# Substitutions in a minibinder against a YgiT-type zinc finger protein

The surface covered by the binder on its target, a bacterial YgiT-type zinc finger protein, ran from a phenylalanine in an N-terminal loop, across strand residues, to one face of a helix. It combined hydrophobic side chains, accessible backbone groups and several glutamates.

Target sequence: MTCFECGGEIIRKTTSFIMYDTDHKPVLFEDVEAGECTQCGEKYLDGHTVEKIEKILEGGASGSTREIKVPVISLAA

Starting minibinder, 72 residues: NKRKKIEQFLEYMKSVSPELGEALAEVAEEAETDEEALRAMIEVLEEFEKKGRRSPSIIEYYIKLLEKILNN

This is the structural model for those sequences.
Amino acid sequence: MTCFECGGEIIRKTTSFIMYDTDHKPVLFEDVEAGECTQCGEKYLDGHTVEKIEKILEGGASGSTREIKVPVISLAA
Amino acid sequence: NKRKKIEQFLEYMKSVSPELGEALAEVAEEAETDEEALRAMIEVLEEFEKKGRRSPSIIEYYIKLLEKILNN
């Protein structure tokens, strides 16, 4: 499969990213295996990975998890 | 060529989510132009996002892919 965006080569990489649950709270996913375009960086998740992520986002980040602190900076005013 | 990218996207979607992939394929087949097909698929995804407890981040990821095809 070639990239839908640019036609570049897709390689398998381990990556991390943030997605938001149904309450709009961020969840950081680490050690995710995904395809990534070497030319534009677009990511391609397989069905098994998507199913796992959706269950976590729907049911919350249960089990053994760690949390990170993220600064909040308001640009209002 | 948008048509080739649409076919690749549909093949990808059917492998990832057969139910969603079939719904997208139906609206893409009915469209008269490739641009109309892309816009129709985005509308289906937006409806799936509204309907339930499906993850909006995953649906928006798919919409982003389609928007990039549409705008190239």
């Amino acid at each position: 499969m070639t990239c839908f965006e640019c036609g570049g080569e897709i390689i398998r990489k381990t990556t991390s990213f943030i997605m938001y649950d149904t309450d709009h709270k961020p969840v950081l996913f680490e050690d995710v295996e995904a395809g990534e375009c070497t030319q534009c960086g677009e990511k391609y998740l397989d069905g098994h990975t998507v199913e796992k992520i959706e269950k976590i986002l729907e049911g919350g980040a249960s089990g053994s998890t760690r949390e990170i602190k993220v600064p909040v900076i308001s640009l209002a005013a | 060529n948008k048509r080739k990218k649409i076919e690749q996207f549909l093949e990808y979607m059917k492998s990832v989510s057969p139910e969603l992939g079939e719904a997208l394929a139906e609206v893409a087949e009915e469209a008269e132009t490739d641009e109309e097909a892309l816009r129709a698929m985005i509308e289906v995804l937006e409806e799936f996002e509204k309907k339930g407890r499906r993850s909006p981040s995953i649906i928006e990821y798919y919409i982003k892919l389609l928007e990039k095809i549409l705008n190239n």

Binder helix 1 lay against target M1, F4 and Y44, while helix 4 stretched from target M19 and V50 to E42 and E5. The binder loop preceding helix 4 approached target E54.

All structures and binding effects described here were inferred by computation, not observed in experiments. Each variant was compared with the parent sequence, meaning the best design at that point.

## 1. I58H

Binder I58, in helix 4, packed against target M19, V50 and E54. Replacing it with histidine was expected to hurt binding, and the parent sequence was kept. The variant could not be placed on the target with confidence. A polar imidazole ring probably suited the hydrophobic surface of M19 and V50 less well than a branched aliphatic side chain.

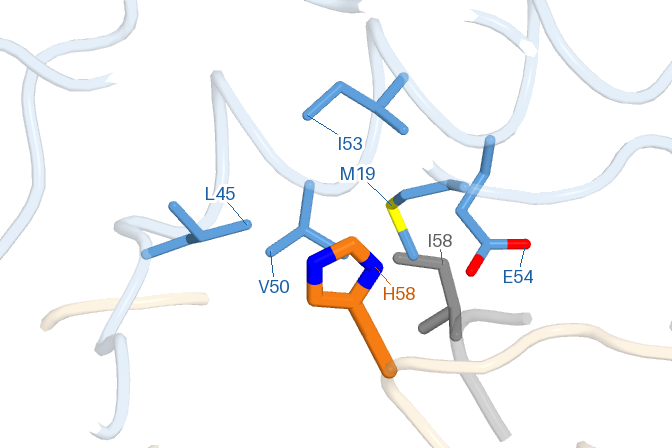
Binder I58H near target M19, V50 and E54, with the old side chain in gray, the new one in orange and target residues in blue. Here and below, any dashes link polar atoms that lie close in one sampled model; some don't hold up in repeat predictions, and the text doesn't count them.

## 2. S57M and I58K

This variant changed neighbouring residues in binder helix 4. S57 had touched target M19 and hydrogen-bonded to the Y20 backbone, while I58 had rested on target M19, V50 and E54. The pair was expected to hurt and was discarded. No reliable binding geometry emerged. Putting a charged lysine against hydrophobic residues was a plausible cause, although its effect could not be separated from that of the methionine.

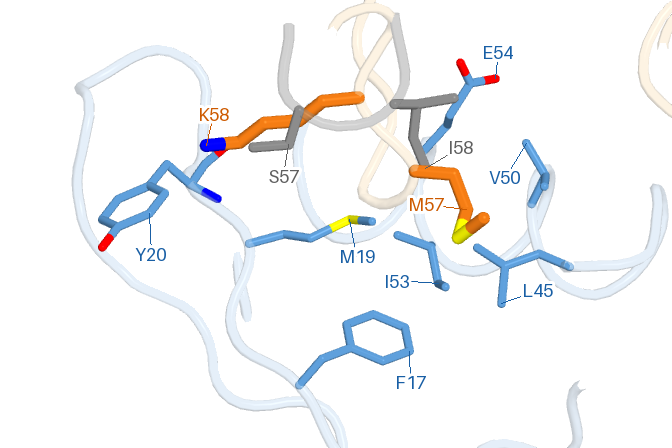
Binder I58K and S57M, laid onto the earlier design's pose, near target M19, Y20, V50 and E54.

## 3. Y61I and K68Y

In binder helix 4, Y61 hydrogen-bonded to the backbone of target K43 and L45, and K68 touched target E5 and formed a salt bridge with E42. Substituting isoleucine and tyrosine, respectively, was expected to hurt, so neither was retained. The modelled complex was too uncertain to assign new contacts. Loss of the aromatic side chain at 61, the positive charge at 68, or both may have been responsible.

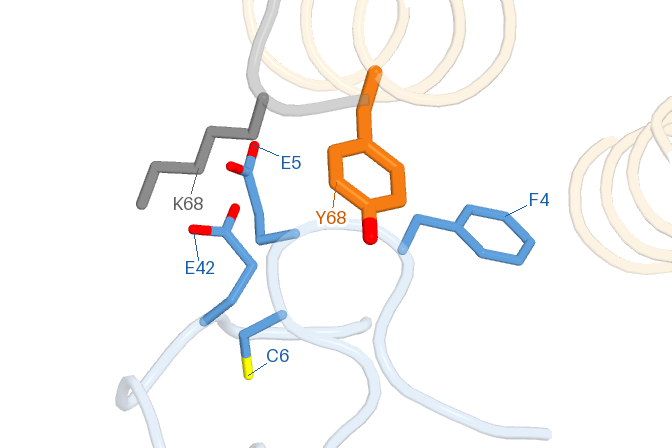
Binder K68Y beside target F4, E5, C6 and E42.

## 4. R53A

Binder R53, in the loop before helix 4, had no persistent contact with the target. Shortening it to alanine was expected to make little difference, and the parent sequence stood. A53 only grazed target E58. Elsewhere, binder N72 gained a hydrogen bond to the target E5 backbone, while binder Q8, Y61 and L65 lost contacts with target F4, K43 and E42, respectively. The arginine appeared to contribute little to the interface.

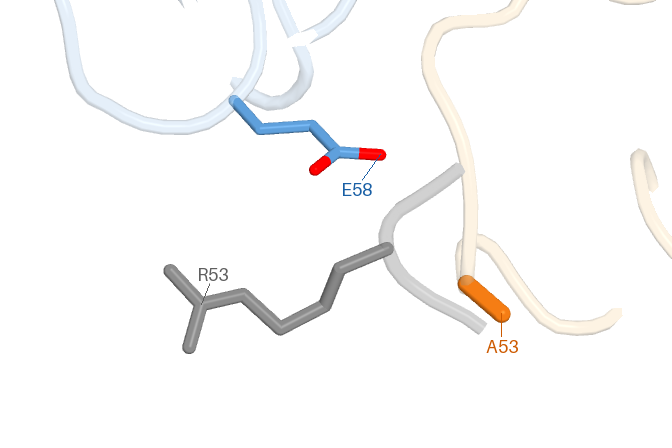
Binder R53A and target E58.

## 5. R54K

The adjacent binder loop residue, R54, formed a salt bridge with target E54. Lysine here was expected neither to help nor to hurt, and was not adopted. K54 preserved the salt bridge and also packed against the glutamate, while binder K5 lost its hydrogen bond to the target F4 backbone. Either positive side chain seemed able to serve this acidic partner.

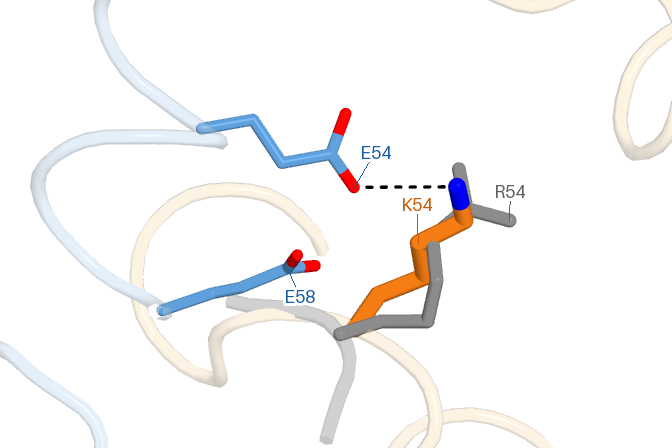
Binder R54K with target E54 and E58.

## 6. I58A

Alanine replaced binder I58, the helix 4 residue lying on target M19, V50 and E54. The substitution was expected to hurt, and isoleucine stayed. No dependable arrangement of the complex was found. Since alanine is nonpolar but small, this result and that for histidine together suggested that the site needed both hydrophobic character and enough bulk to fill it.

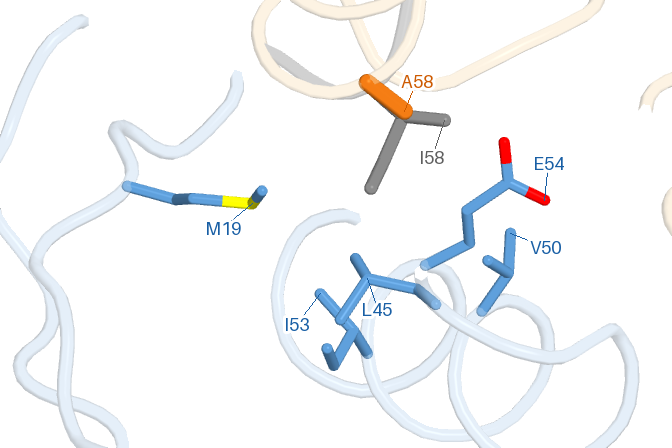
Binder I58A, laid onto the earlier design's pose, among target M19, L45, V50, I53 and E54.

## 7. L65H

Binder L65, in helix 4, contacted target F4 and E42. With histidine in its place, predicted binding was essentially unchanged, and the parent sequence was retained. H65 kept that packing and added hydrogen bonds to target E5 and E42, but binder K5 and I69 lost contacts with target F4. The position evidently accepted a polar residue, though the gains and losses may have cancelled.

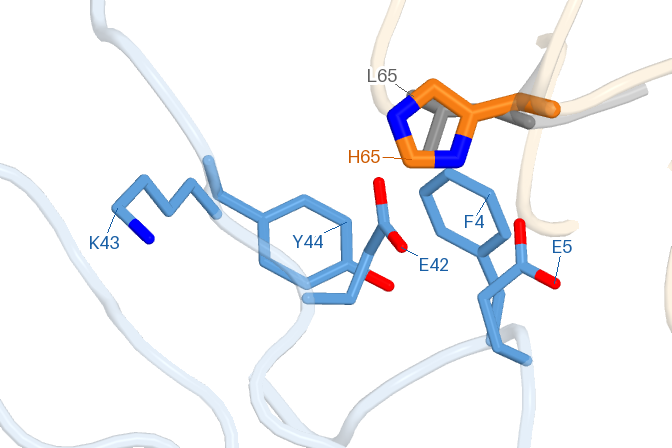
Binder L65H near target F4, E5 and E42.

## 8. S57A

Binder S57, early in helix 4, touched target M19 and hydrogen-bonded to the Y20 backbone. Removing its hydroxyl was expected to help, and S57A entered the parent sequence.

A57 kept the M19 contact without the hydrogen bond. Binder I58 now reached target I53 and binder Y61 reached M19, although the binder's R54 salt bridge and the bond from its K5 to the target F4 backbone were lost. Alanine favors helices and sheds water more readily than serine, which may have let this end of helix 4 settle onto the hydrophobic patch.

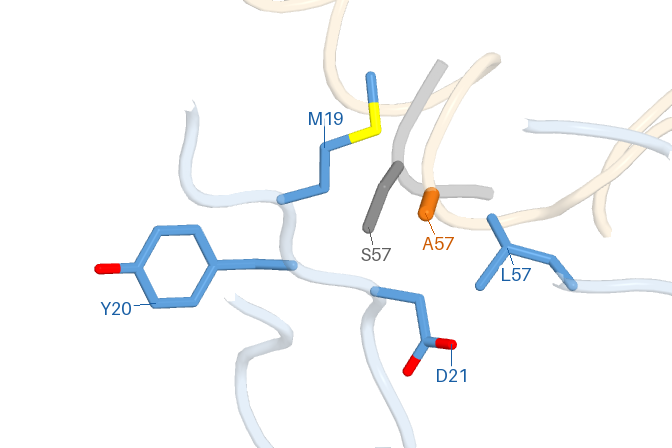
Binder S57A beside target M19, Y20, D21 and L57.

## 9. L65K

In the new parent sequence, binder L65 in helix 4 packed only against target E42. A lysine at this position was expected to help and was carried forward.

K65 formed a salt bridge with target E42, hydrogen-bonded to the K43 backbone and lay against F4. Lysine offers a hydrocarbon stem for the aromatic ring and a charged tip for the carboxylate and backbone carbonyl. Its full charge and longer reach could explain why it improved the prediction where the mostly neutral histidine had not.

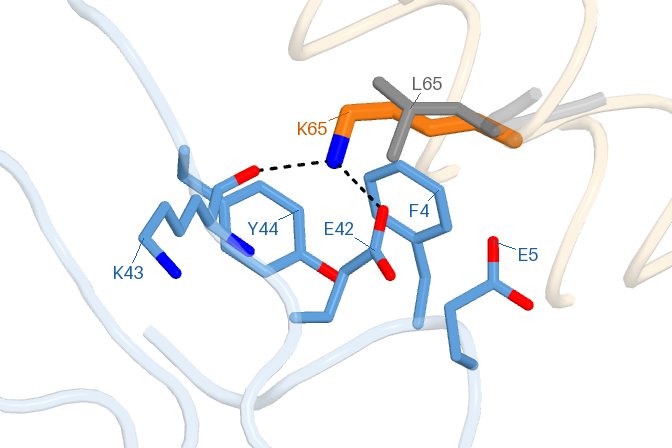
Binder L65K with target F4, E42, K43 and Y44.

## 10. R54K

R54K was tested in the updated parent sequence, where the binder's loop arginine made only marginal contact with target E54. No appreciable effect on binding was expected, so arginine remained. K54 restored the salt bridge to E54, while binder I58 lost contact with target I53. An ion pair at the rim competes with water, which may have limited its value.

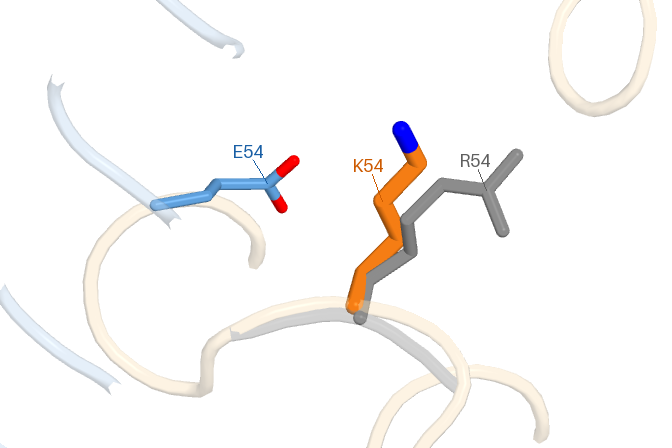
Binder R54K and target E54.

## 11. F9L and I69L

Binder F9 in helix 1 and I69 in helix 4 both rested against target F4. Changing both to leucine was expected to hurt, and the variant was set aside. L9 still packed against F4, whereas L69 only brushed target F4 and E5. Packing around this ring seemed to depend on shape as well as hydrophobicity, but neither substitution could be blamed alone.

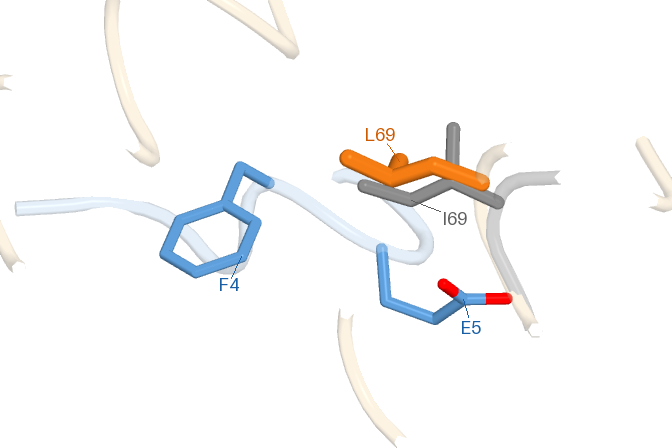
Binder I69L next to target F4 and E5.

## 12. Y12H

Binder Y12, in helix 1, sat against target M1, F4 and Y44 and hydrogen-bonded to the L45 backbone. Histidine was expected to hurt greatly and was rejected.

H12 retained just a glancing contact with target L45. Binder V16 also lost contact with target D46, while binder P56 gained one with T22. The smaller, more polar ring probably could neither cover the hydrophobic cluster nor span the distance to the backbone as tyrosine had.

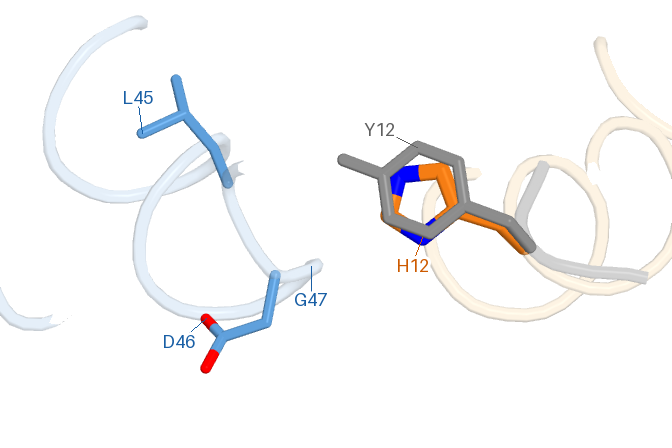
Binder Y12H, with the old binder laid onto the new pose, near target L45, D46 and G47.

## 13. Y61K

Lysine replaced binder Y61 of helix 4, which packed against target L45 and hydrogen-bonded to the backbone of K43 and L45. This was expected to hurt severely, and tyrosine was kept.

K61 touched target M19 but made none of the former contacts. Binder V16 and I58 lost their packing against target D46 and I53, respectively, although binder K68 gained a salt bridge with target E5. A flexible, charged chain was probably a poor replacement for a broad ring in the middle of the interface.

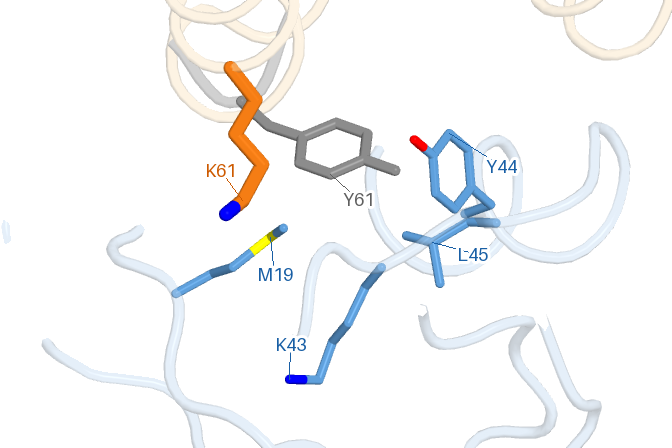
Binder Y61K among target M19, K43, Y44 and L45.

## 14. I69A

Binder I69, near the end of helix 4, contacted target F4. Truncation to alanine was expected to hurt, leaving the parent sequence unchanged. A69 no longer reached F4 and scarcely met target E5. Binder K5 lost its bond to the E5 backbone and binder I58 its contact with target I53, while binder Y61 gained packing against target K43. Covering F4 from this side apparently called for a larger hydrophobic residue.

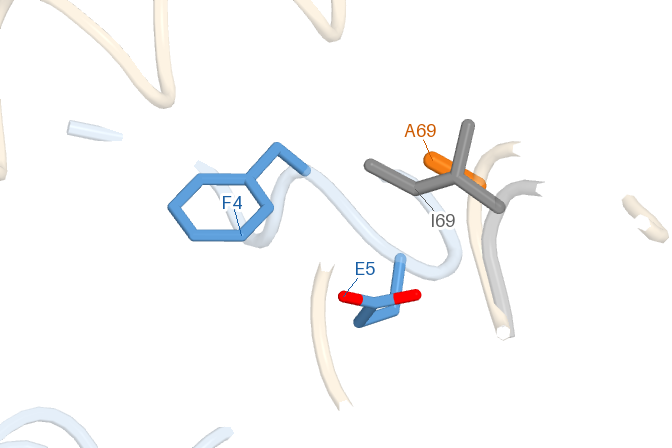
Binder I69A with target F4 and E5.

## 15. Y12R and K68E

Binder Y12 in helix 1 contacted target M1, F4, Y44 and the L45 backbone, and binder K68 in helix 4 touched target E5 and paired with E42. Together, Y12R and K68E were expected to hurt substantially, and both were dropped. The binder's position on the target was left uncertain. Arginine probably disrupted the aromatic packing, and glutamate may have repelled the target's acidic residues, but their separate effects were unresolved.

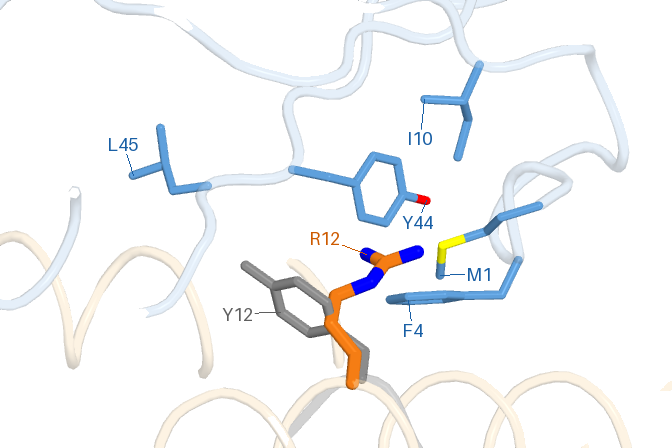
Binder Y12R, laid onto the earlier design's pose, near target M1, F4, Y44 and L45.

## 16. S55A

Binder S55, in the loop before helix 4, touched target E54 and hydrogen-bonded to it through its own backbone. Alanine was expected to help, and the variant became the parent sequence.

A55 packed against target E54, L57 and E58, and its backbone bonded to both glutamates. Binder R54 gained packing against target E54, while binder I58 lost contact with target I53. The backbone bonds needed no hydroxyl, and a methyl group may have let the loop sit closer to the target helix and its hydrophobic L57.

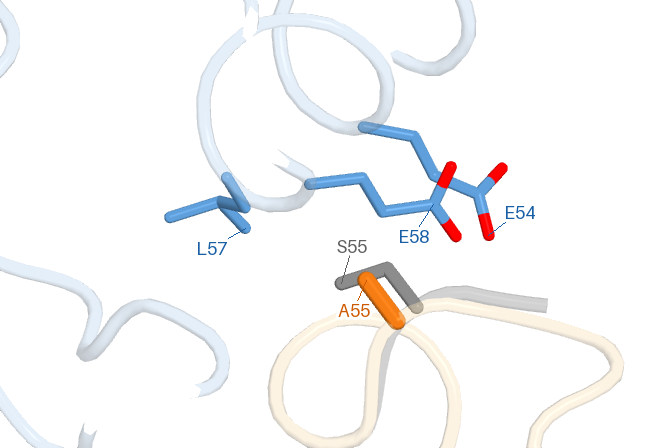
Binder S55A beside target E54, L57 and E58.

## 17. Q8G and R54H

Binder Q8 in helix 1 hydrogen-bonded to target T2 and touched F4, while binder R54 in the loop lay against target E54. The combination of glycine at 8 and histidine at 54 was expected to help, and both were carried forward.

G8 made only faint contact with F4, and H54 hydrogen-bonded to E54. Binder I58 regained target I53, whereas binder K5 and A55 lost packing against target F4 and E58, respectively. These contacts did not clearly explain the gain, and neither substitution was tested alone.

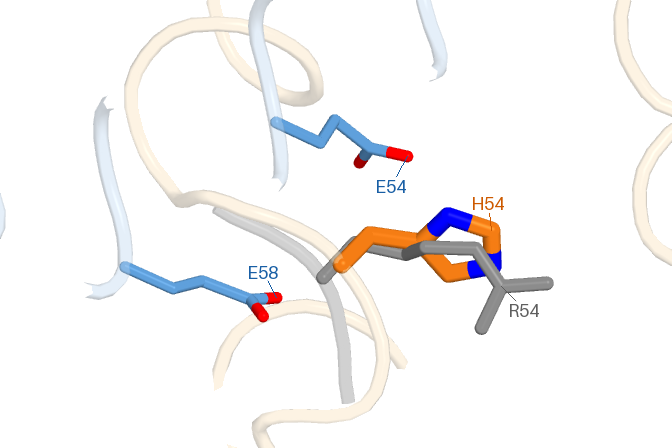
Binder R54H with target E54 and E58.

## 18. E43S

Binder E43 lay in helix 3 and made no lasting contact with the target. Serine was expected to leave binding much as it was, and was not retained. S43 likewise formed no stable contact, consistent with a position outside the interface.

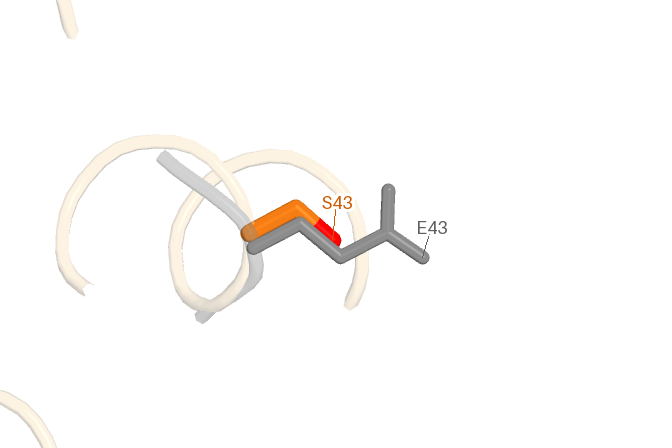
Binder E43S, with no target residue close enough to be drawn.

## 19. Y61F

Y61F removed the hydroxyl from the binder helix 4 tyrosine that packed against target L45 and bonded to the K43 and L45 backbone. The expected effect was neutral, so the parent sequence stood. F61 lost the hydrogen bonds but packed against target M19, K43 and L45. Set beside the lysine result, this suggested that the aromatic ring mattered more than the hydroxyl, or that added packing offset the lost bonds.

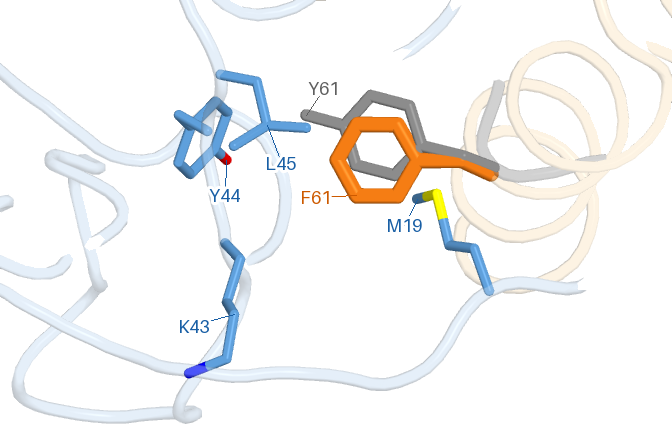
Binder Y61F among target M19, K43, Y44 and L45.

## Final design and target preferences

The best design carried Q8G, R54H, S55A, S57A and L65K. It was predicted to bind far better than the starting minibinder, and its interface was modelled with confidence.

Final sequence: NKRKKIEGFLEYMKSVSPELGEALAEVAEEAETDEEALRAMIEVLEEFEKKGRHAPAIIEYYIKKLEKILNN

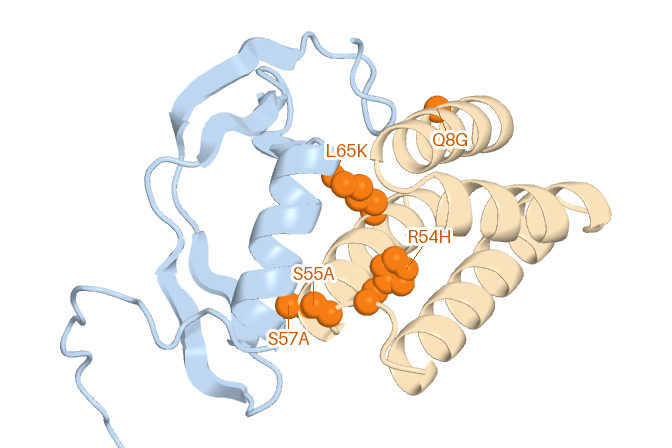
The whole final complex, with the target in pale blue, the binder in pale orange and side chains that differ from the start as orange spheres.

The predictions favored an interface carried by aromatic residues at binder positions 12 and 61 and a bulky aliphatic residue at 58. Tyrosine at 12 covered target M1, F4 and Y44 while reaching the L45 backbone. Either tyrosine or phenylalanine served at 61, over target L45, and isoleucine at 58 fitted target M19, V50 and I53. Binder F9 and I69 completed the packing around target F4, though only 69 was tested alone.

Around this core, the predictions favored alanine over serine at binder positions 55 and 57, against target L57 and M19, respectively. They also favored lysine at 65, which joined binder K68 in pairing with target E42. Binder G8 and H54 were supported only as a pair, and an added salt bridge or hydrogen bond did not always bring a predicted gain.

The changes to avoid, according to the predictions, were histidine at binder positions 12 or 58, lysine at 61, and truncation to alanine at 58 or 69. Keeping a positive charge at 68 also appeared prudent, although it was only replaced alongside other substitutions.